# Side-chain substitutions in a minibinder against the ribonuclease P protein

An arginine at the end of a target helix, met by three residues of the starting binder, marks a site rich in basic side chains and exposed phenylalanines. The target is the protein component of ribonuclease P from Burkholderiaceae, and the binder is a largely helical protein of 93 residues.

Target sequence: MSAVRSPAEGAVEPGANPSQTKAAFPKAARLLKTDEFSSVFRLRPWRRSAHFVIYGKPTGESARLGLVIGKKYAPRAVTRNLVKRLARDQFRLRRAEFAGYDLLLRQHTRFDKKALPSAASAPLAAMCAAEIRELLDRAVREIARRASKPASE

Starting binder sequence: NSEKEFAKKLLNVADGLLYAIEYEIEYLGEKAAELKKAYEKLKKKYEEYKEELKKIKEDDNEGYEKLQEKIEKLIKELKIEAMGYDEDVEWEQ

A model of the two together, with the target as the first chain:
């Protein structure tokens, strides 16, 4: 019985491992995604709002937006999807302003159920949109500040 | 040994997530009690796995692979307990 049928993949390739339940590729891909992700978190957050925090990492490439809107702070999927849509929409409209950086937006606080009883209400959407706009505005300021100090980061 | 190196890379990922949690504890101040408890528990596991890595013989690939599984579970716990999410995040370009 041959040990491996894929001539391009061996046990010694990064992340390639026959012990994977779902296949060797998901293991390596998970590591790359998690390492990429954790590298942003090693940096100081740029700004906080009442429910969100924004990070930025210089990359020298076109801007990307990463979203960390999890079940701990937004238990309902409709709520998470609303927040993600609002963030993506604003980011896409302003993408050029963030050139050279990866941005990451994370929720750090649950929404107040008493003040915001609907999982996807118009008041919730308005509040989230305002906070996201504020954080993106602050990110533009931070990028501009860093551009005026080219000697270091 | 490639399995040893993979385990080292996983430990580096866990270390980065622990650093992020430390930073969050700093920002939360007095409100960080729950997060600090999670941090201490997970940091202890991290240190334990770091020591375990040193004890595995260089040619014991099965030992390294078993440790890799423990560290991957730790990384999931770090994401859930400290950062509040249980999925990988897709980047928007």
């Amino acid at each position: 019985m041959s040990a491996v049928r894929s001539p391009a993949e061996g046990a010694v390739e990064p992340g390639a491992n026959p012990s994977q339940t779902k296949a060797a590729f998901p293991k390596a891909a998970r590591l790359l995604k998690t390492d990429e992700f954790s590298s942003v978190f090693r940096l100081r957050p740029w700004r906080r709002s009442a429910h969100f925090v924004i990070y930025g990492k210089p990359t020298g490439e076109s801007a990307r937006l990463g979203l960390v809107i999890g079940k701990k702070y937004a238990p309902r999927a409709v709520t998470r999807n609303l927040v993600k849509r609002l963030a993506r929409d604003q980011f896409r409209l302003r993408r050029a302003e963030f050139a050279g950086y990866d941005l990451l937006l994370r929720q750090h606080t649950r929404f107040d159920k008493k003040a915001l009883p609907s999982a996807a209400s118009a008041p919730l959407a308005a509040m989230c949109a305002a906070e996201i706009r504020e954080l993106l505005d602050r990110a533009v300021r931070e990028i501009a500040r860093r551009a005026s100090k080219p000697a270091s980061e | 040994n490639s399995e040893k190196e993979f385990a080292k890379k996983l430990l580096n990922v866990a270390d980065g997530l622990l650093y992020a949690i430390e930073y969050e504890i700093e920002y939360l101040g007095e409100k960080a009690a729950e997060l600090k408890k999670a941090y201490e528990k997970l940091k202890k596991k991290y240190e334990e796995y770091k020591e375990e890595l040193k004890k595995i013989k260089e040619d014991d690939n099965e030992g390294y692979e078993k440790l890799q599984e423990k560290i991957e579970k730790l990384i999931k716990e770090l994401k859930i307990e400290a950062m509040g999410y249980d999925e990988d995040v897709e980047w928007e370009q």

All structures and binding effects described here are predicted rather than measured. Substitutions are made in the binder, and each variant is compared with the reference, the best design up to that point.

## 1. Gly84Glu and Glu92Gln

Loop residue Gly84 grazes target residues Gly70 to Tyr73. Glu92, on the binder's terminal strand, pairs with the backbone of target Leu65 and forms salt bridges with Arg88, Arg92 and Arg95. Predicted affinity falls sharply, and the starting design remains the reference. No reliable pose emerges, so lost charge pairing and a crowded loop both remain possible causes.

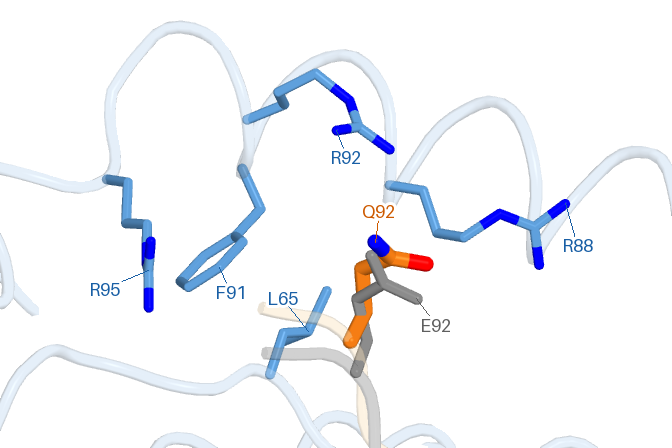
Glu92Gln is shown with the old side chain gray, the new one orange, and target Leu65, Arg88, Phe91, Arg92 and Arg95 blue. Dashes in these pictures mark polar contacts in a single prediction; the text follows the consensus of the predictions, so the two can differ.

## 2. Glu3Arg

Glu3, early in the first helix, has no stable contact with the target. The variant is a poorer predicted binder and is dropped. Its placement is uncertain, although added positive charge may suit this basic surface badly.

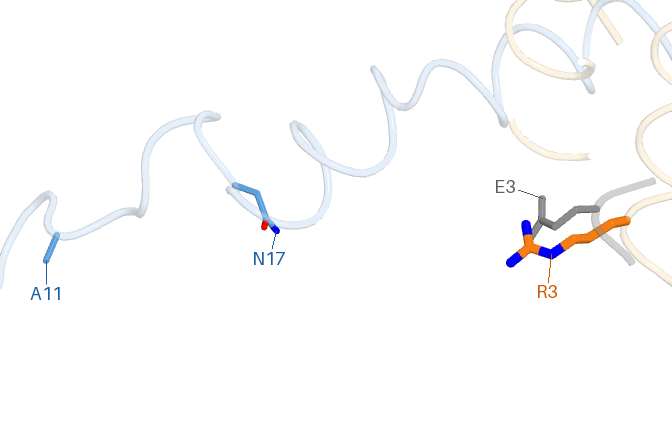
Glu3Arg is shown with target Ala11 and Asn17.

## 3. Gly16Ala and Glu81Leu

Gly16 in the first helix brushes target Arg42, and Glu81 in the third brushes Lys72. Predicted affinity is essentially unchanged, and the reference stands. Ala16 rests against target Ser38 and Arg42 while Leu81 stays peripheral. Packing lost at binder Val13 and Met83 may offset any gain.

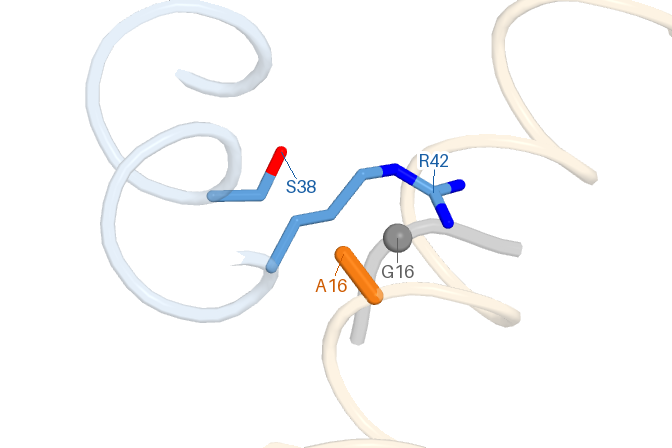
Gly16Ala appears beside target Ser38 and Arg42.

## 4. Glu24Tyr

Glu24, in the first helix, forms salt bridges with target Arg48 and Arg106. The predicted effect is strongly negative, so glutamate stays. The complex cannot be modelled with confidence, but a neutral ring presumably cannot replace an acid between two arginines.

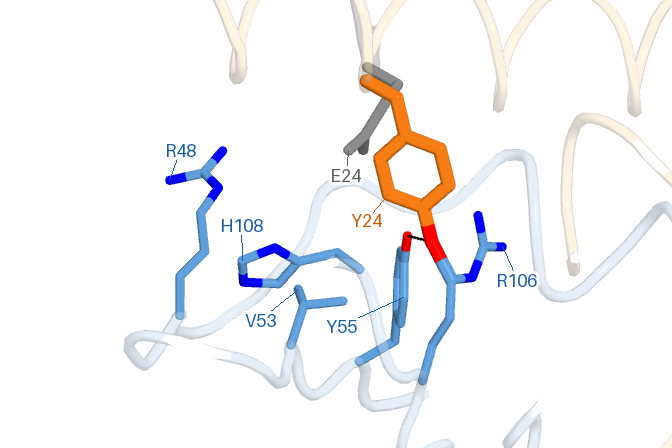
Glu24Tyr is drawn with target Arg48, Tyr55, Arg106 and His108.

## 5. Phe6Glu

Phe6, in the first helix, lies against target Lys27 and Leu31. Predicted affinity rises greatly, and this variant becomes the reference. Glu6 only skims Leu31, but binder Leu17 now meets target Phe41, and binder Glu72 switches its salt bridge from target Arg30 to Lys27. Extra negative charge or a shifted pose may help; the local contacts do not explain the gain.

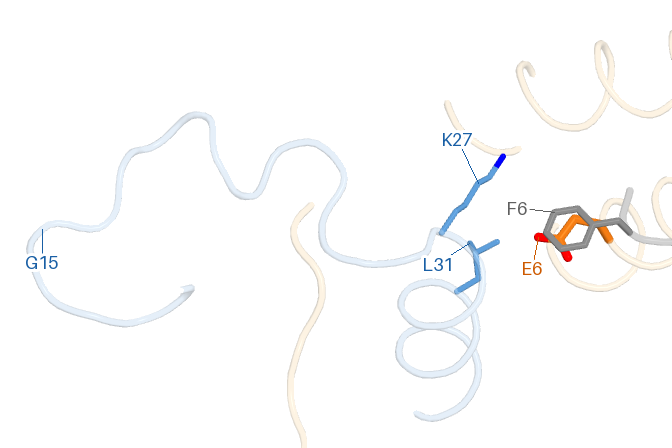
Phe6Glu is shown with target Lys27 and Leu31.

## 6. Ala82Leu and Tyr85Thr

Ala82, in the third helix, scarcely reaches target Arg106, while loop residue Tyr85 covers Ile69 and Gly70. The predicted effect is positive, and both substitutions are kept. Leu82 contacts target Phe41 and Arg106, with a backbone hydrogen bond to the latter, and Thr85 retains Gly70. Leucine plausibly fills space that alanine leaves open, though neither change is tested alone.

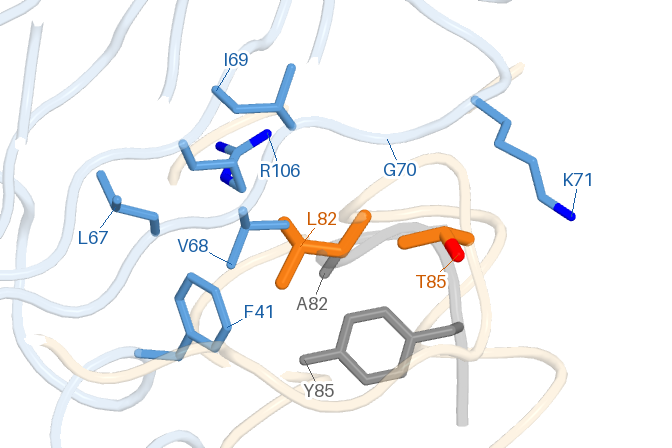
Tyr85Thr and Ala82Leu appear with target Phe41, Ile69, Gly70 and Arg106.

## 7. Val89Tyr and Glu92Asp

Val89, just before the strand, sits on target Phe37, Gly66 and Val68, while Glu92 here engages Leu65, Arg88 and Phe91. Predicted affinity falls, and neither change is retained. Tyr89 loses Gly66, Asp92 loses Phe91, and binder Glu90 no longer pairs with the backbone of target Leu67. The bulkier ring, the shorter acid or both may unsettle the strand.

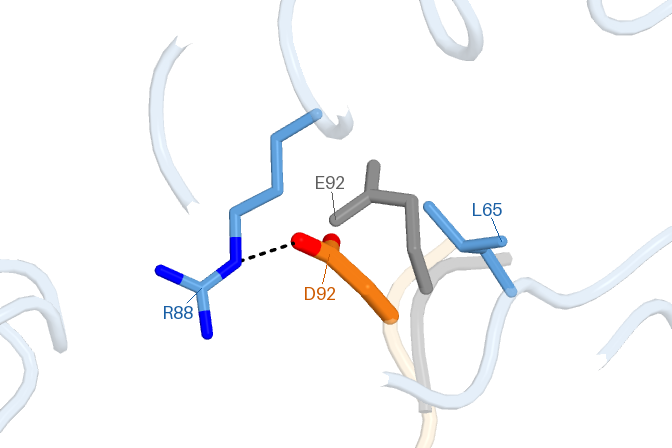
Glu92Asp is shown with target Leu65 and Arg88, the old binder superimposed on the new pose.

## 8. Glu6Phe, Val13Ala and Tyr19Ile

Along the first helix, Glu6 skims target Leu31, Val13 contacts Thr34, Asp35 and Ser38, and Tyr19 leans on Arg42. The variant is a better predicted binder and replaces the reference. Phe6 covers target Lys27, Ala28 and Leu31, the Ala13 backbone bonds to Ser38, and Ile19 keeps Arg42. Since removing Phe6 is favorable in variant 5, its return may be outweighed by the other changes, or may suit a helix seated differently with alanine at 13.

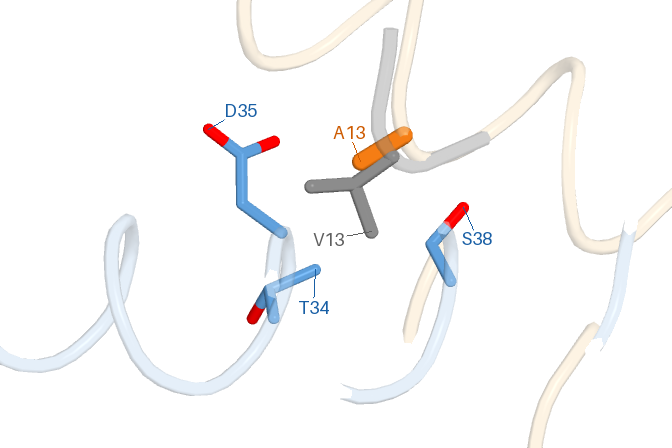
Val13Ala is drawn with target Thr34, Asp35 and Ser38.

## 9. Glu24Asp and Val89Ile

Glu24 bridges target Arg48 and Arg106, and Val89 rests on Phe37, Gly66 and Val68. The pair has a negative predicted effect and is discarded. Asp24 keeps both salt bridges but loses its packing against Arg106, while Ile89 trades target Val68 for Leu104. Charge and hydrophobic character are preserved, which suggests that size matters at one or both positions.

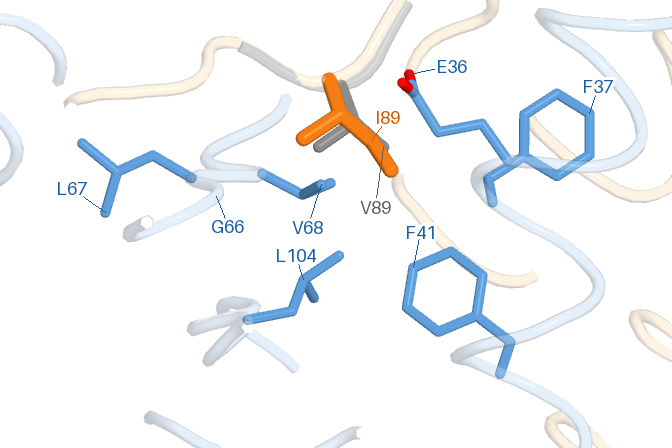
Val89Ile appears with target Phe37, Gly66, Val68 and Leu104.

## 10. Tyr23Ser, Glu81Leu and Asp88Glu

Tyr23, in the first helix, lies across the target loop of Leu43, Arg44 and Pro45. Glu81 grazes target Tyr73, and loop residue Asp88 grazes Lys33 and Phe37. Predicted affinity falls steeply, leaving the reference in place. Ser23 hardly reaches the target, Leu81 remains marginal, and Glu88 settles against Lys33. Loss of the ring is the likeliest cause, though it is not isolated.

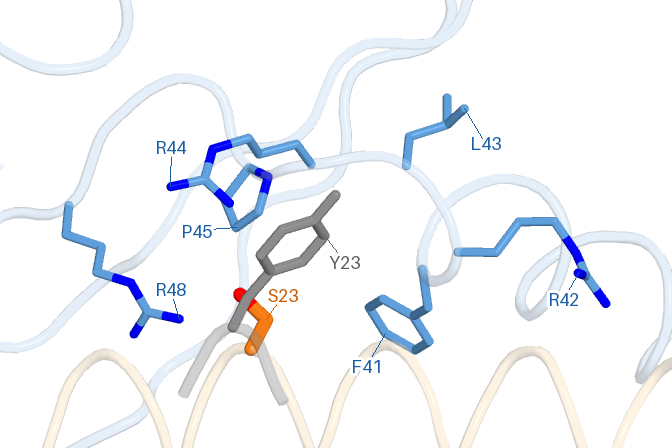
Tyr23Ser is shown with target Leu43, Arg44, Pro45 and Arg48.

## 11. Glu24Tyr and Glu72Asp

Glu24 pairs with target Arg48 and Arg106, and Glu72, in the third helix, with Arg30. This is a poorer predicted binder and is set aside. Asp72 preserves its salt bridge, whereas Tyr24 gives up both of its own for packing and a hydrogen bond at target His108. As in variant 4, the missing charge at 24 is probably responsible.

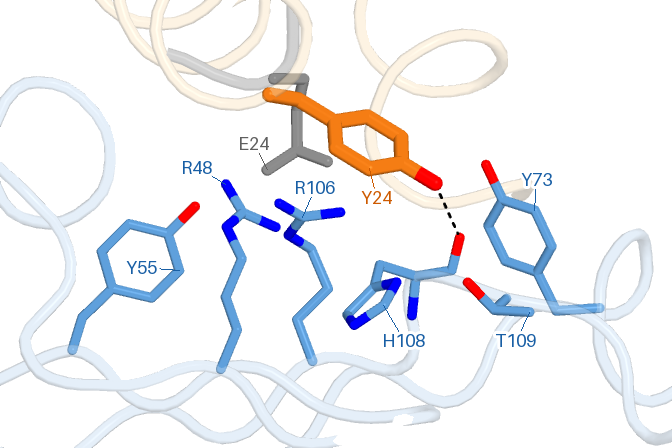
Glu24Tyr appears with target Arg48, Arg106 and His108.

## 12. Glu92Pro

Glu92 bonds to the backbone of target Leu65, touches Phe91 and pairs with Arg88, Arg92 and Arg95. The predicted effect is negative, so glutamate is retained. Pro92 exchanges all of these for contact with target Arg64. Proline lacks both a charge and an amide hydrogen, which likely accounts for the loss.

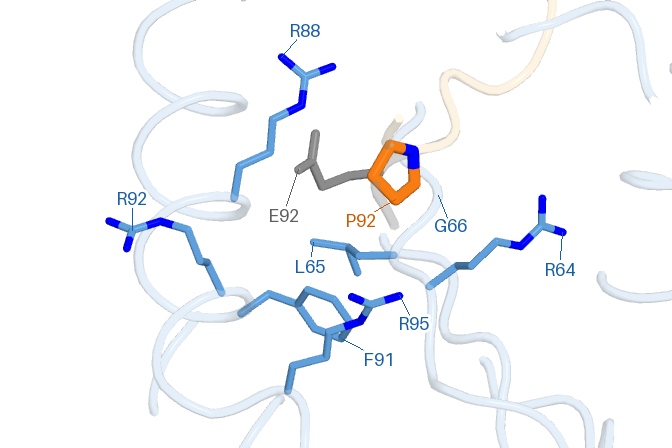
Glu92Pro is drawn with target Arg64, Leu65, Arg88, Arg92 and Arg95.

## 13. Ala13Gln and Glu90Val

The Ala13 backbone bonds to target Ser38. Strand residue Glu90 pairs with the Leu67 backbone and forms salt bridges with Lys84 and Arg88. The variant is a far poorer predicted binder and is rejected. Gln13 adds hydrogen bonds to target Leu31 and Asp35, but Val90 loses both backbone pairing and salt bridges. A loosened strand may outweigh the new bonds, and bulk at 13 could also contribute.

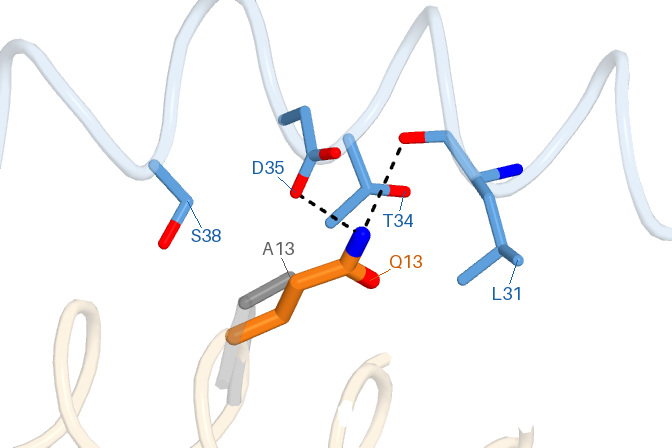
Ala13Gln is shown with target Leu31, Thr34, Asp35 and Ser38.

## 14. Asn12His and Ala20Gly

In the first helix, the Asn12 backbone bonds to target Arg42, and Ala20 touches Phe41. Predicted affinity rises, and both substitutions enter the reference. His12 adds a side-chain hydrogen bond to Arg42, Gly20 largely releases Phe41, and binder Glu87 gains a salt bridge with target Lys71. The added bonds may explain the gain, but the two changes cannot be separated.

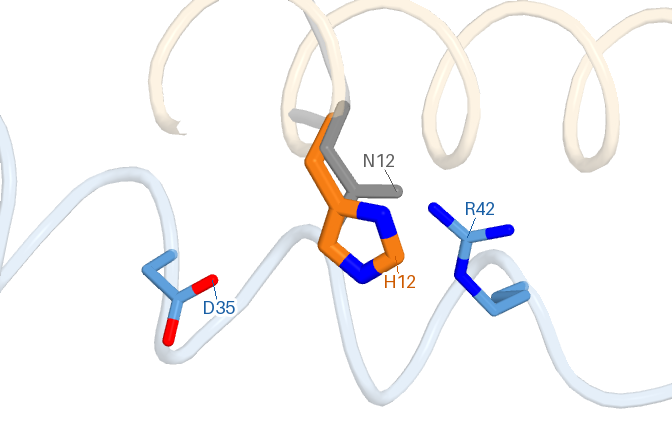
Asn12His appears with target Asp35 and Arg42.

## 15. His12Glu, Thr85Tyr and Asp88Trp

His12 bonds to target Arg42, Thr85 rests on Gly70, and Asp88 now forms a salt bridge with Lys33. Predicted affinity falls, and the reference holds. Glu12 keeps only the backbone bond, Tyr85 moves onto target Lys71, and Trp88 onto Phe37, which binder Leu17 no longer contacts. The aromatic packing apparently fails to repay the lost polar interactions.

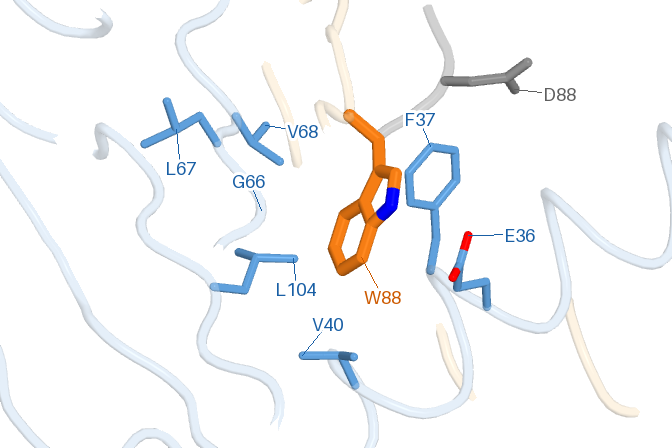
Asp88Trp is shown with target Glu36, Phe37 and Val40, the old binder superimposed on the new pose.

## What the predictions favor

Variant 14 is the best design, a far better predicted binder than the start, with a confidently modelled interface. It carries Asn12His, Val13Ala, Tyr19Ile, Ala20Gly, Ala82Leu and Tyr85Thr.

Final binder sequence: NSEKEFAKKLLHAADGLLIGIEYEIEYLGEKAAELKKAYEKLKKKYEEYKEELKKIKEDDNEGYEKLQEKIEKLIKELKIELMGTDEDVEWEQ

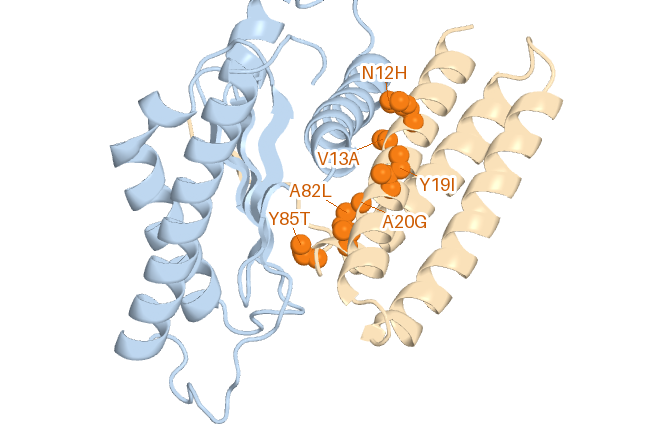
The final complex shows the target in pale blue and the binder in pale orange, with side chains that differ from the start as orange spheres.

The predictions favor a binder that meets this basic surface with well-placed glutamates. Glu24 spans target Arg48 and Arg106, while Glu90 and Glu92 join backbone pairing at target Leu67 and Leu65 to salt bridges around Arg88. Single substitutions support positions 24 and 92; most other preferences are inferred from combined changes.

Packing is best supplied by an aromatic ring at binder position 23, leucine at 82 against target Phe41, and a compact valine at 89 against target Phe37. Small residues at 13 and 20, a hydrogen-bonding histidine at 12 and threonine at 85 accompany predicted gains, while position 6 accepts glutamate or phenylalanine. The predictions disfavor removing the key acids, placing proline at 92, shrinking residue 23, enlarging residue 89 and introducing arginine at position 3.